# Recognition of a MerR-type helix-turn-helix protein by a minibinder

A tryptophan, flanked on its helix by arginines, marked the site on this HTH merR-type domain-containing protein from Streptomycetaceae. It offered a broad aromatic surface in charged surroundings. None of the 67-residue minibinders described here was made or assayed, so their structures and binding effects are all predictions.

Target: MATPVRAQAGLRSCAEVFNHPVGDADRTARHTISEVAAASGLTAHTLRWYERIGLLDPVDRAVGGQRRYSDGDLHRLAFLGRLRLTGMSVADMLKYVDMVRRGEQTYVERRHLLEAQREEVRQRIVDLQATLAVLDHKIDLYAGMIADAAGAPAQCQYYRAEEEQSA

Starting binder: MTLEELKEIINSQAITSSEAELFEILDEFADDSDDEDEIDEAFDHFFPVMDFLHKHKPKLILQLLLQ

Structure prediction before any mutation:
């Protein structure tokens, strides 16, 4: 065992992801939209849209009208980004944010939402594995066609001619 | 580019292009527009289409390969 197994990049324990309470975050609105875009990896347009659809709470404005984000807004964006990495739809992210706003009484509902997302991820893995199998089959067909074109002995040419070889 | 043209590009390229590639087109549209309602409508269209495809794209690709 020459090399210790490195923790996978970007992974956090469930306790770290779900024990960062949004309601306890500093609510002082001081970050500019440019600072938040840089920190979150989202564009300014996406941030405005997140506010409009309700993923963020209404964002405070400075005297000049510019948006100012709180540390709580940043923590919510980081959490939403992790949910998005699982392939969670924006609609489901909205449900999750609503559950968080309603407080601890929704912990069971949050678990159910994440369980459903887990099953969606499992199904996508199954579908990708099926796609891989079809590609392998088509690759084998073309390997046979290449061998036939190069004059290699054919085992059963009329079998091959009747299959999907002229696609 | 008009909003309708953007929606057509998103819909027609959704299976063949990555979300990141289509998002660049969306972001350029938003940068060029001075109409916030139009920008909101573009985003309202983009993300549900991408979410639908993320869920179903492996199956749709499989069906195309089996033809």
């Amino acid at each position: 065992m020459a090399t210790p197994v490195r923790a996978q990049a970007g992974l956090r324990s469930c306790a770290e992801v779900f024990n960062h309470p949004v309601g306890d975050a500093d609510r002082t609105a001081r970050h500019t939209i440019s600072e938040v875009a840089a920190a979150s990896g989202l564009t300014a347009h996406t941030l405005r849209w997140y506010e409009r659809i309700g993923l963020l709470d209404p964002v405070d404005r400075a005297v000049g009208g510019q948006r100012r984000y709180s540390d709580g807004d940043l923590h919510r964006l980081a959490f939403l980004g992790r949910l998005r990495l699982t392939g969670m739809s924006v609609a489901d992210m909205l449900k999750y944010v609503d559950m968080v706003r309603r407080g601890e009484q929704t912990y069971v509902e949050r678990r159910h939402l994440l369980e459903a997302q887990r099953e969606e991820v499992r199904q996508r893995i199954v579908d990708l594995q099926a796609t891989l199998a079809v590609l392998d089959h088509k690759i084998d067909l073309y390997a046979g066609m290449i061998a036939d074109a190069a004059g290699a002995p054919a085992q059963c040419q009329y079998y091959r001619a009747e299959e999907e070889q002229s696609a | 580019m008009t909003l309708e043209e953007l929606k057509e590009i998103i819909n027609s390229q959704a299976i063949t292009s990555s979300e990141a590639e289509l998002f660049e087109i969306l972001d350029e549209f938003a940068d060029d527009s001075d109409d916030e309602d139009e920008i909101d409508e573009a985003f309202d269209h983009f993300f549900p289409v991408m979410d639908f495809l993320h869920k179903h794209k492996p199956k749709l690709i499989l069906q195309l390969l089996l033809q």

The binder's third helix ran from the target's W49 and R52, past R84, to the helix bearing R124 and V134. Its second helix met the target's T43, H45 and R84. Each candidate was built on the best design so far, called the working design, and compared with it.

## The tryptophan patch

The first candidate combined F43M and D44E. The binder's F43 had rested against the target's H45, T46 and W49, while D44 had hydrogen-bonded to W49 and formed a salt bridge with R52. The pair was expected to give a weaker binder and was set aside. No reliable binding arrangement emerged. Losing the flat ring or lengthening the acid could each have disturbed the fit around W49.

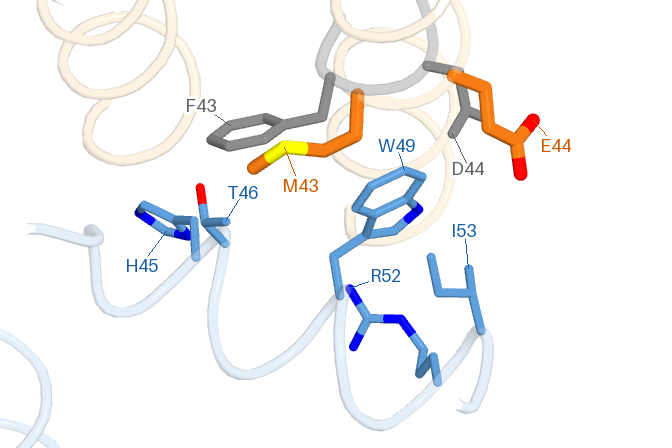
F43M and D44E near the target's H45, T46, W49, R52 and I53, with old side chains in gray, new ones in orange and target residues in blue. In every panel, a dashed line is a polar contact in that particular model; the text counts only contacts that most of the models share.

Next came D40E with D44F, replacing aspartates that had both paired with the target's R52. A far weaker binder was expected, and the complex could not be modelled with confidence. Phenylalanine could reproduce neither the charge of D44 nor its hydrogen bond to W49, a plausible cause, although D40E was not examined separately.

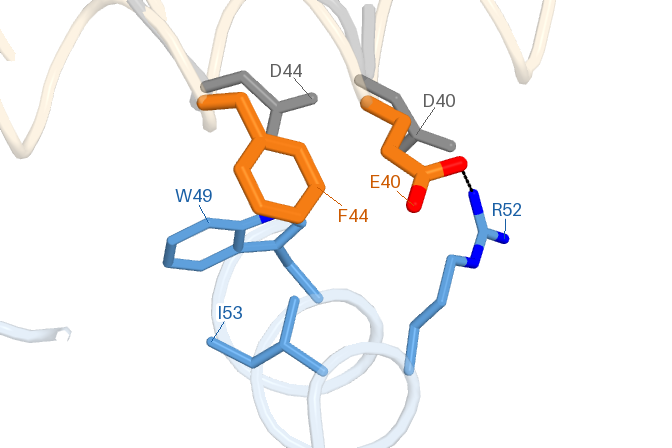
D40E and D44F beside the target's W49, R52 and I53.

## The D127 helix and the margins

L62R replaced a binder leucine that had lain against the target's A130 and V134. This candidate was expected to be a stronger binder and became the working design. R62 kept those contacts, added T131 and hydrogen-bonded to the backbone of D127. The binder's P58 also gained a backbone hydrogen bond with T131, and its L66 met V134. Arginine probably suited this surface because its hydrocarbon stem could stand in for leucine while its tip reached a polar partner.

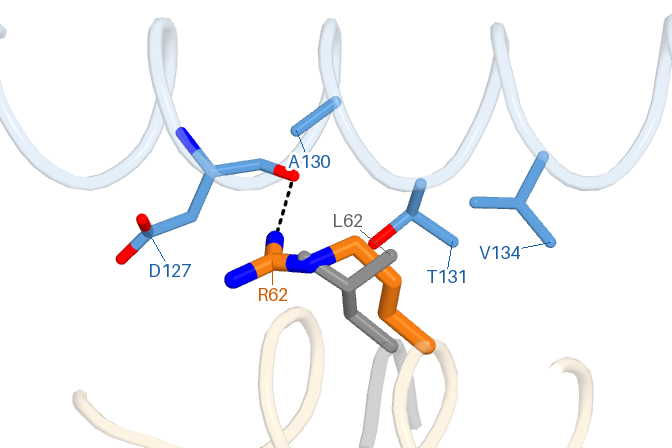
L62R with the target's D127, A130, T131 and V134.

D27A and K59R were made together at marginal positions, where D27 had grazed the target's T43 and H45, and K59 its T131. The result was expected to be a weaker binder. A27 made no lasting contact and R59 only brushed D127. Such faint contacts did not clearly explain the decline.

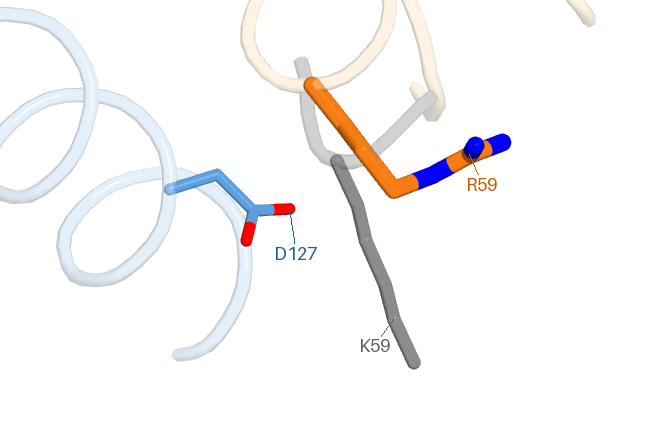
K59R near the target's D127.

## Around R84, E120 and R124

D51E lengthened an aspartate that had formed a salt bridge with the target's R84, touched S89 and hydrogen-bonded to the backbone of V90. The prediction was for a much weaker binder. E51 retained only the S89 contact, and new contacts elsewhere, from the binder's D27 to T43 and I61 to T131, did not compensate. The charge was unchanged, so the extra methylene probably carried the carboxylate out of register with its partners.

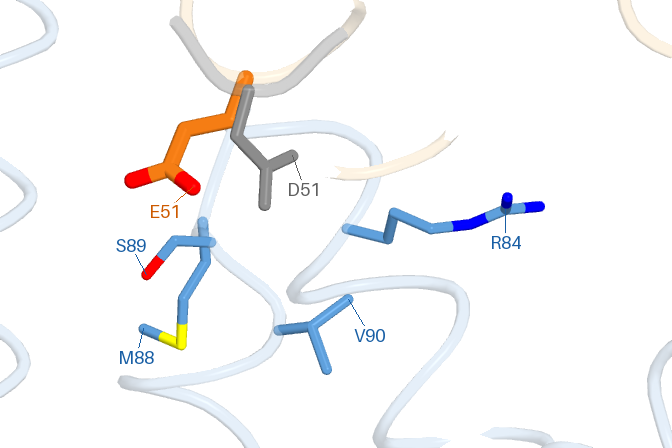
D51E among the target's R84, M88, S89 and V90.

Another candidate paired A30H with K55P. A30 had sat against the target's H45, and K55 had formed a salt bridge with E120. It was expected to bind far more weakly, and its placement on the target was uncertain. Proline within a helix removes a backbone hydrogen bond and may have distorted the third helix, while histidine may have crowded H45.

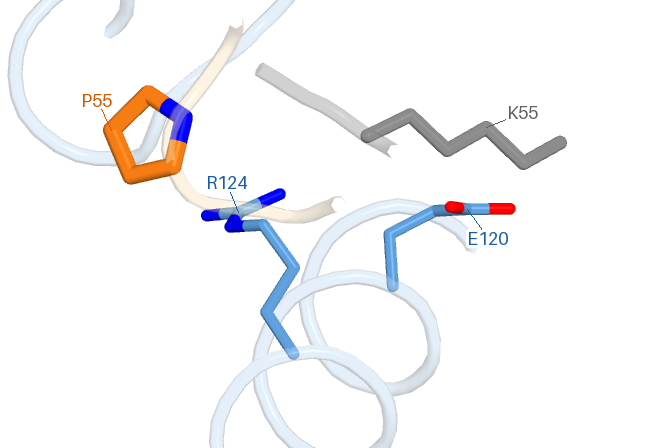
K55P, laid onto the earlier design's pose, near the target's E120 and R124.

I61M altered a residue that had only skimmed the target's T131. Expected binding was about the same, and the working design stood. M61 found no consistent partner, although the binder's P58 picked up a contact with R124. Position 61 appeared to lie too far out to matter much.

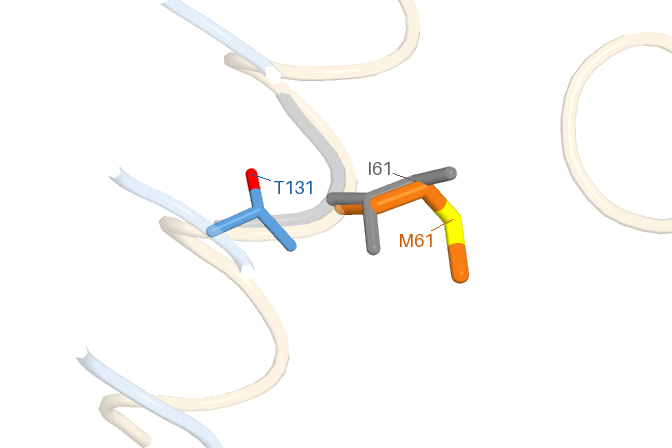
I61M beside the target's T131.

K55M removed the charge that had paired with the target's E120. This candidate was expected to be an equally good binder and was not adopted. M55 still leaned on E120, and the binder's F47 gained a contact with the target's P4. The salt bridge thus seemed dispensable, suggesting that its loss alone had not undone the proline candidate.

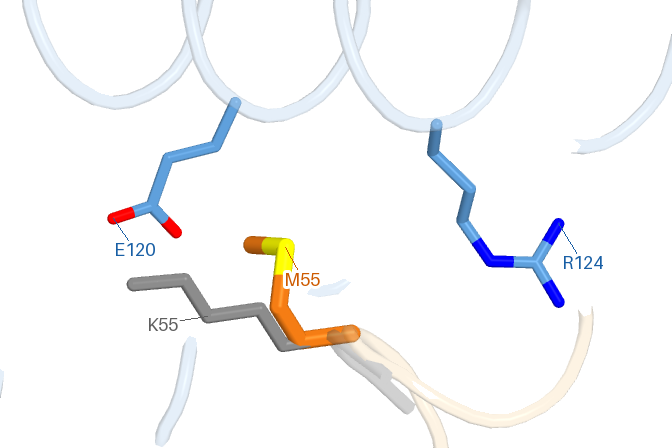
K55M with the target's E120 and R124.

D51N put an amide in place of the carboxylate that had engaged the target's R84, S89 and V90. A far weaker binder was expected, with no dependable model of the complex. Asparagine had nearly the same shape but no charge. Read alongside D51E, this implied that the site required both a negative charge and the short reach of aspartate.

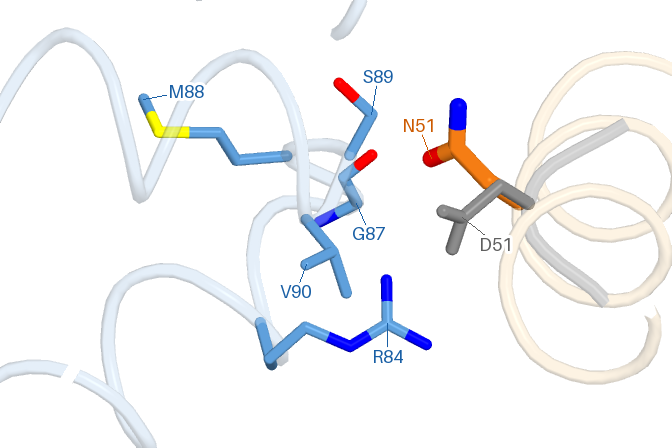
D51N near the target's R84, G87, M88, S89 and V90.

In H54M, the outgoing histidine had contacted the target's G87 and R124 and hydrogen-bonded to the latter. The candidate was expected to be neither a stronger nor a weaker binder, so histidine stayed. M54 covered the same residues without the hydrogen bond, suggesting that filling this space counted for more than polarity.

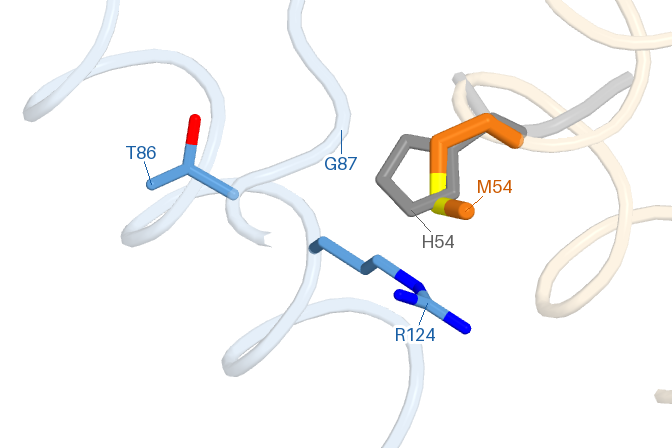
H54M beside the target's T86, G87 and R124.

D31N and F47L were introduced together. D31 had hydrogen-bonded to the target's H45, and F47 had nestled against W49 and V90. Their replacement was expected to yield a much weaker binder, for which no trustworthy docking was found. Leucine may have underfilled the space beside the tryptophan, or the amide may have been a poorer partner for H45. The effects could not be separated.

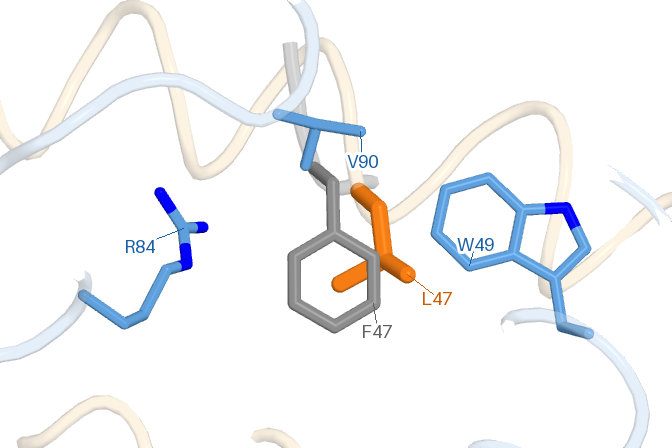
F47L with the target's W49, R84 and V90.

E19K reversed the charge of a second-helix residue that, like D51, had formed a salt bridge with the target's R84. The candidate was expected to be a weaker binder. K19 placed a positive charge close to the arginine, presumably exchanging attraction for repulsion.

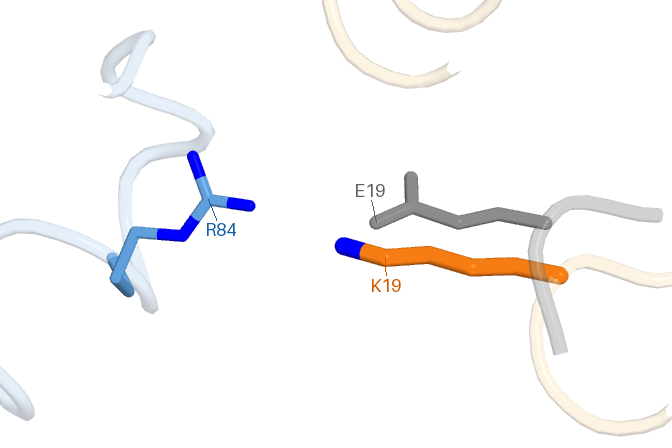
E19K facing the target's R84.

## The flanks of the site

D27E was combined with P58I. D27 had made only glancing contact with the target's T43 and H45, whereas P58 had lain on D127 and L128 with its backbone hydrogen-bonded to T131. A stronger binder was expected, and both substitutions entered the working design. E27 settled against T43 and H45 and hydrogen-bonded to T43. I58 kept the D127 and L128 contacts without the backbone bond, and the binder's R62 gained a salt bridge with D127. Glutamate's longer reach and relief of a helical proline were both plausible contributors, but neither was isolated.

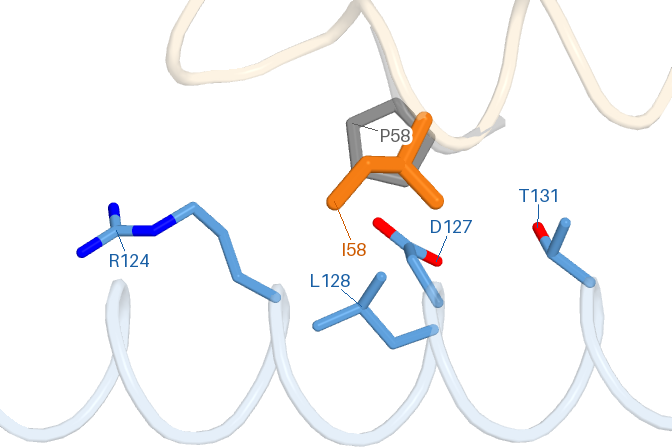
P58I among the target's R124, D127, L128 and T131.

E19L exchanged the glutamate paired with the target's R84 for a nonpolar side chain. This was expected to be a far weaker binder. L19 had no stable contact with the target. Lysine and leucine had both forfeited the salt bridge, which pointed to a need for an acid here, though the contacts did not explain why leucine's setback was larger.

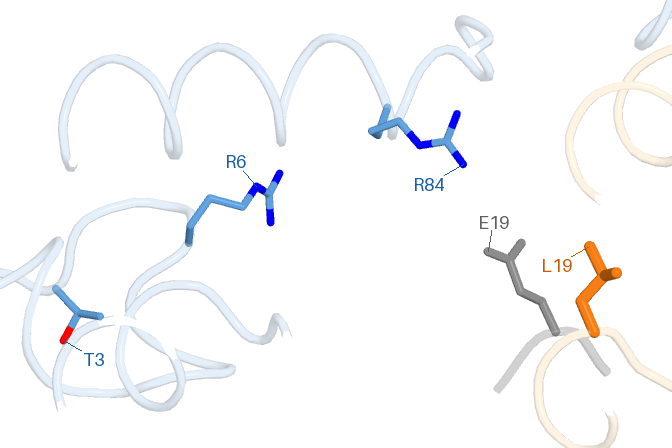
E19L near the target's T3, R6 and R84.

A30I and I58Y enlarged side chains that had touched, respectively, the target's H45 and its D127 and L128. The expectation was a much weaker binder. Both new residues kept those partners, Y58 restored the backbone bond with T131, and the binder's E36 and K59 reached R52 and D127. However, E27 lost its hydrogen bond to T43 and its contact with H45, and D44 lost its salt bridge with R52. Added bulk at either position may have shifted the binder.

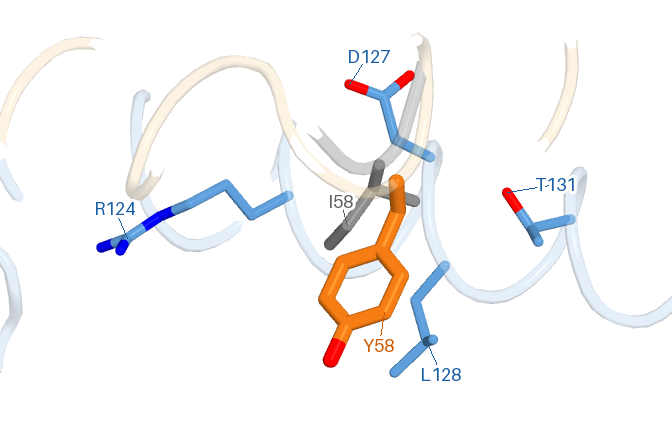
I58Y with the target's R124, D127, L128 and T131.

E36L changed a residue with no persistent target contact in the working design. It was expected to make a weaker binder. L36 merely grazed the target's R48, which explained little. The glutamate may have offered some longer-range attraction to the nearby arginines.

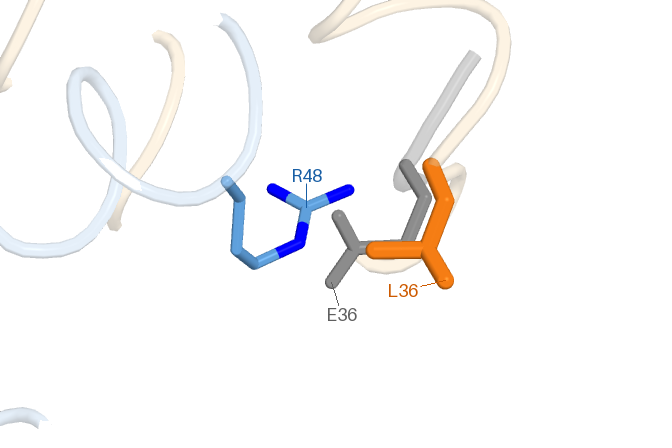
E36L near the target's R48.

D40F replaced an aspartate that had lain against the target's R52 and formed a salt bridge with it. The candidate was expected to be a stronger binder and became the working design. F40 spread across R48, W49 and R52. Aromatic rings can associate with both tryptophan and arginine, and this broader contact probably outweighed the lost charge, especially as the binder's D44 still paired with R52.

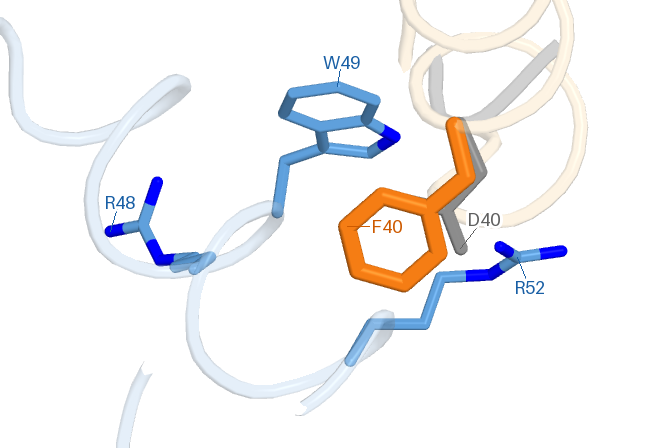
D40F against the target's R48, W49 and R52.

## What the target asks of a binder

The best design overall carried D27E, D40F, P58I and L62R. It was expected to be a far stronger binder than the starting design, and its interface was modelled with confidence.

Final binder: MTLEELKEIINSQAITSSEAELFEILEEFADDSDDEDEIFEAFDHFFPVMDFLHKHKIKLIRQLLLQ

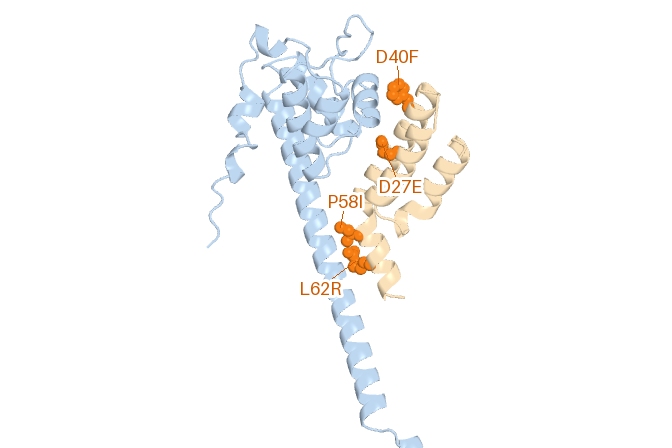
The whole final complex, with the target in pale blue, the binder in pale orange and side chains that differ from the start as orange spheres.

The predictions favored aromatic cover around the target's W49, supplied by the binder's F40, F43 and F47, with D44 bonding to W49 and R52. Only F40 was supported by a single substitution, as the others were changed in pairs. The clearest preference was for acids at the target's R84: glutamate at binder position 19 and specifically aspartate at 51.

Along the target's D127 to V134, the predictions favored arginine at binder position 62. Isoleucine at 58 was favored jointly with glutamate at 27, which reached the target's T43 and H45. Positions 54, 55 and 61 tolerated methionine without benefit.

The changes to avoid, by these predictions, were removing the charge at 19 or 51, lengthening the acid at 51 and placing leucine at 36. Paired substitutions also cautioned, less conclusively, against replacing D44, F43 or F47, enlarging A30, and putting tyrosine at 58 or proline at 55.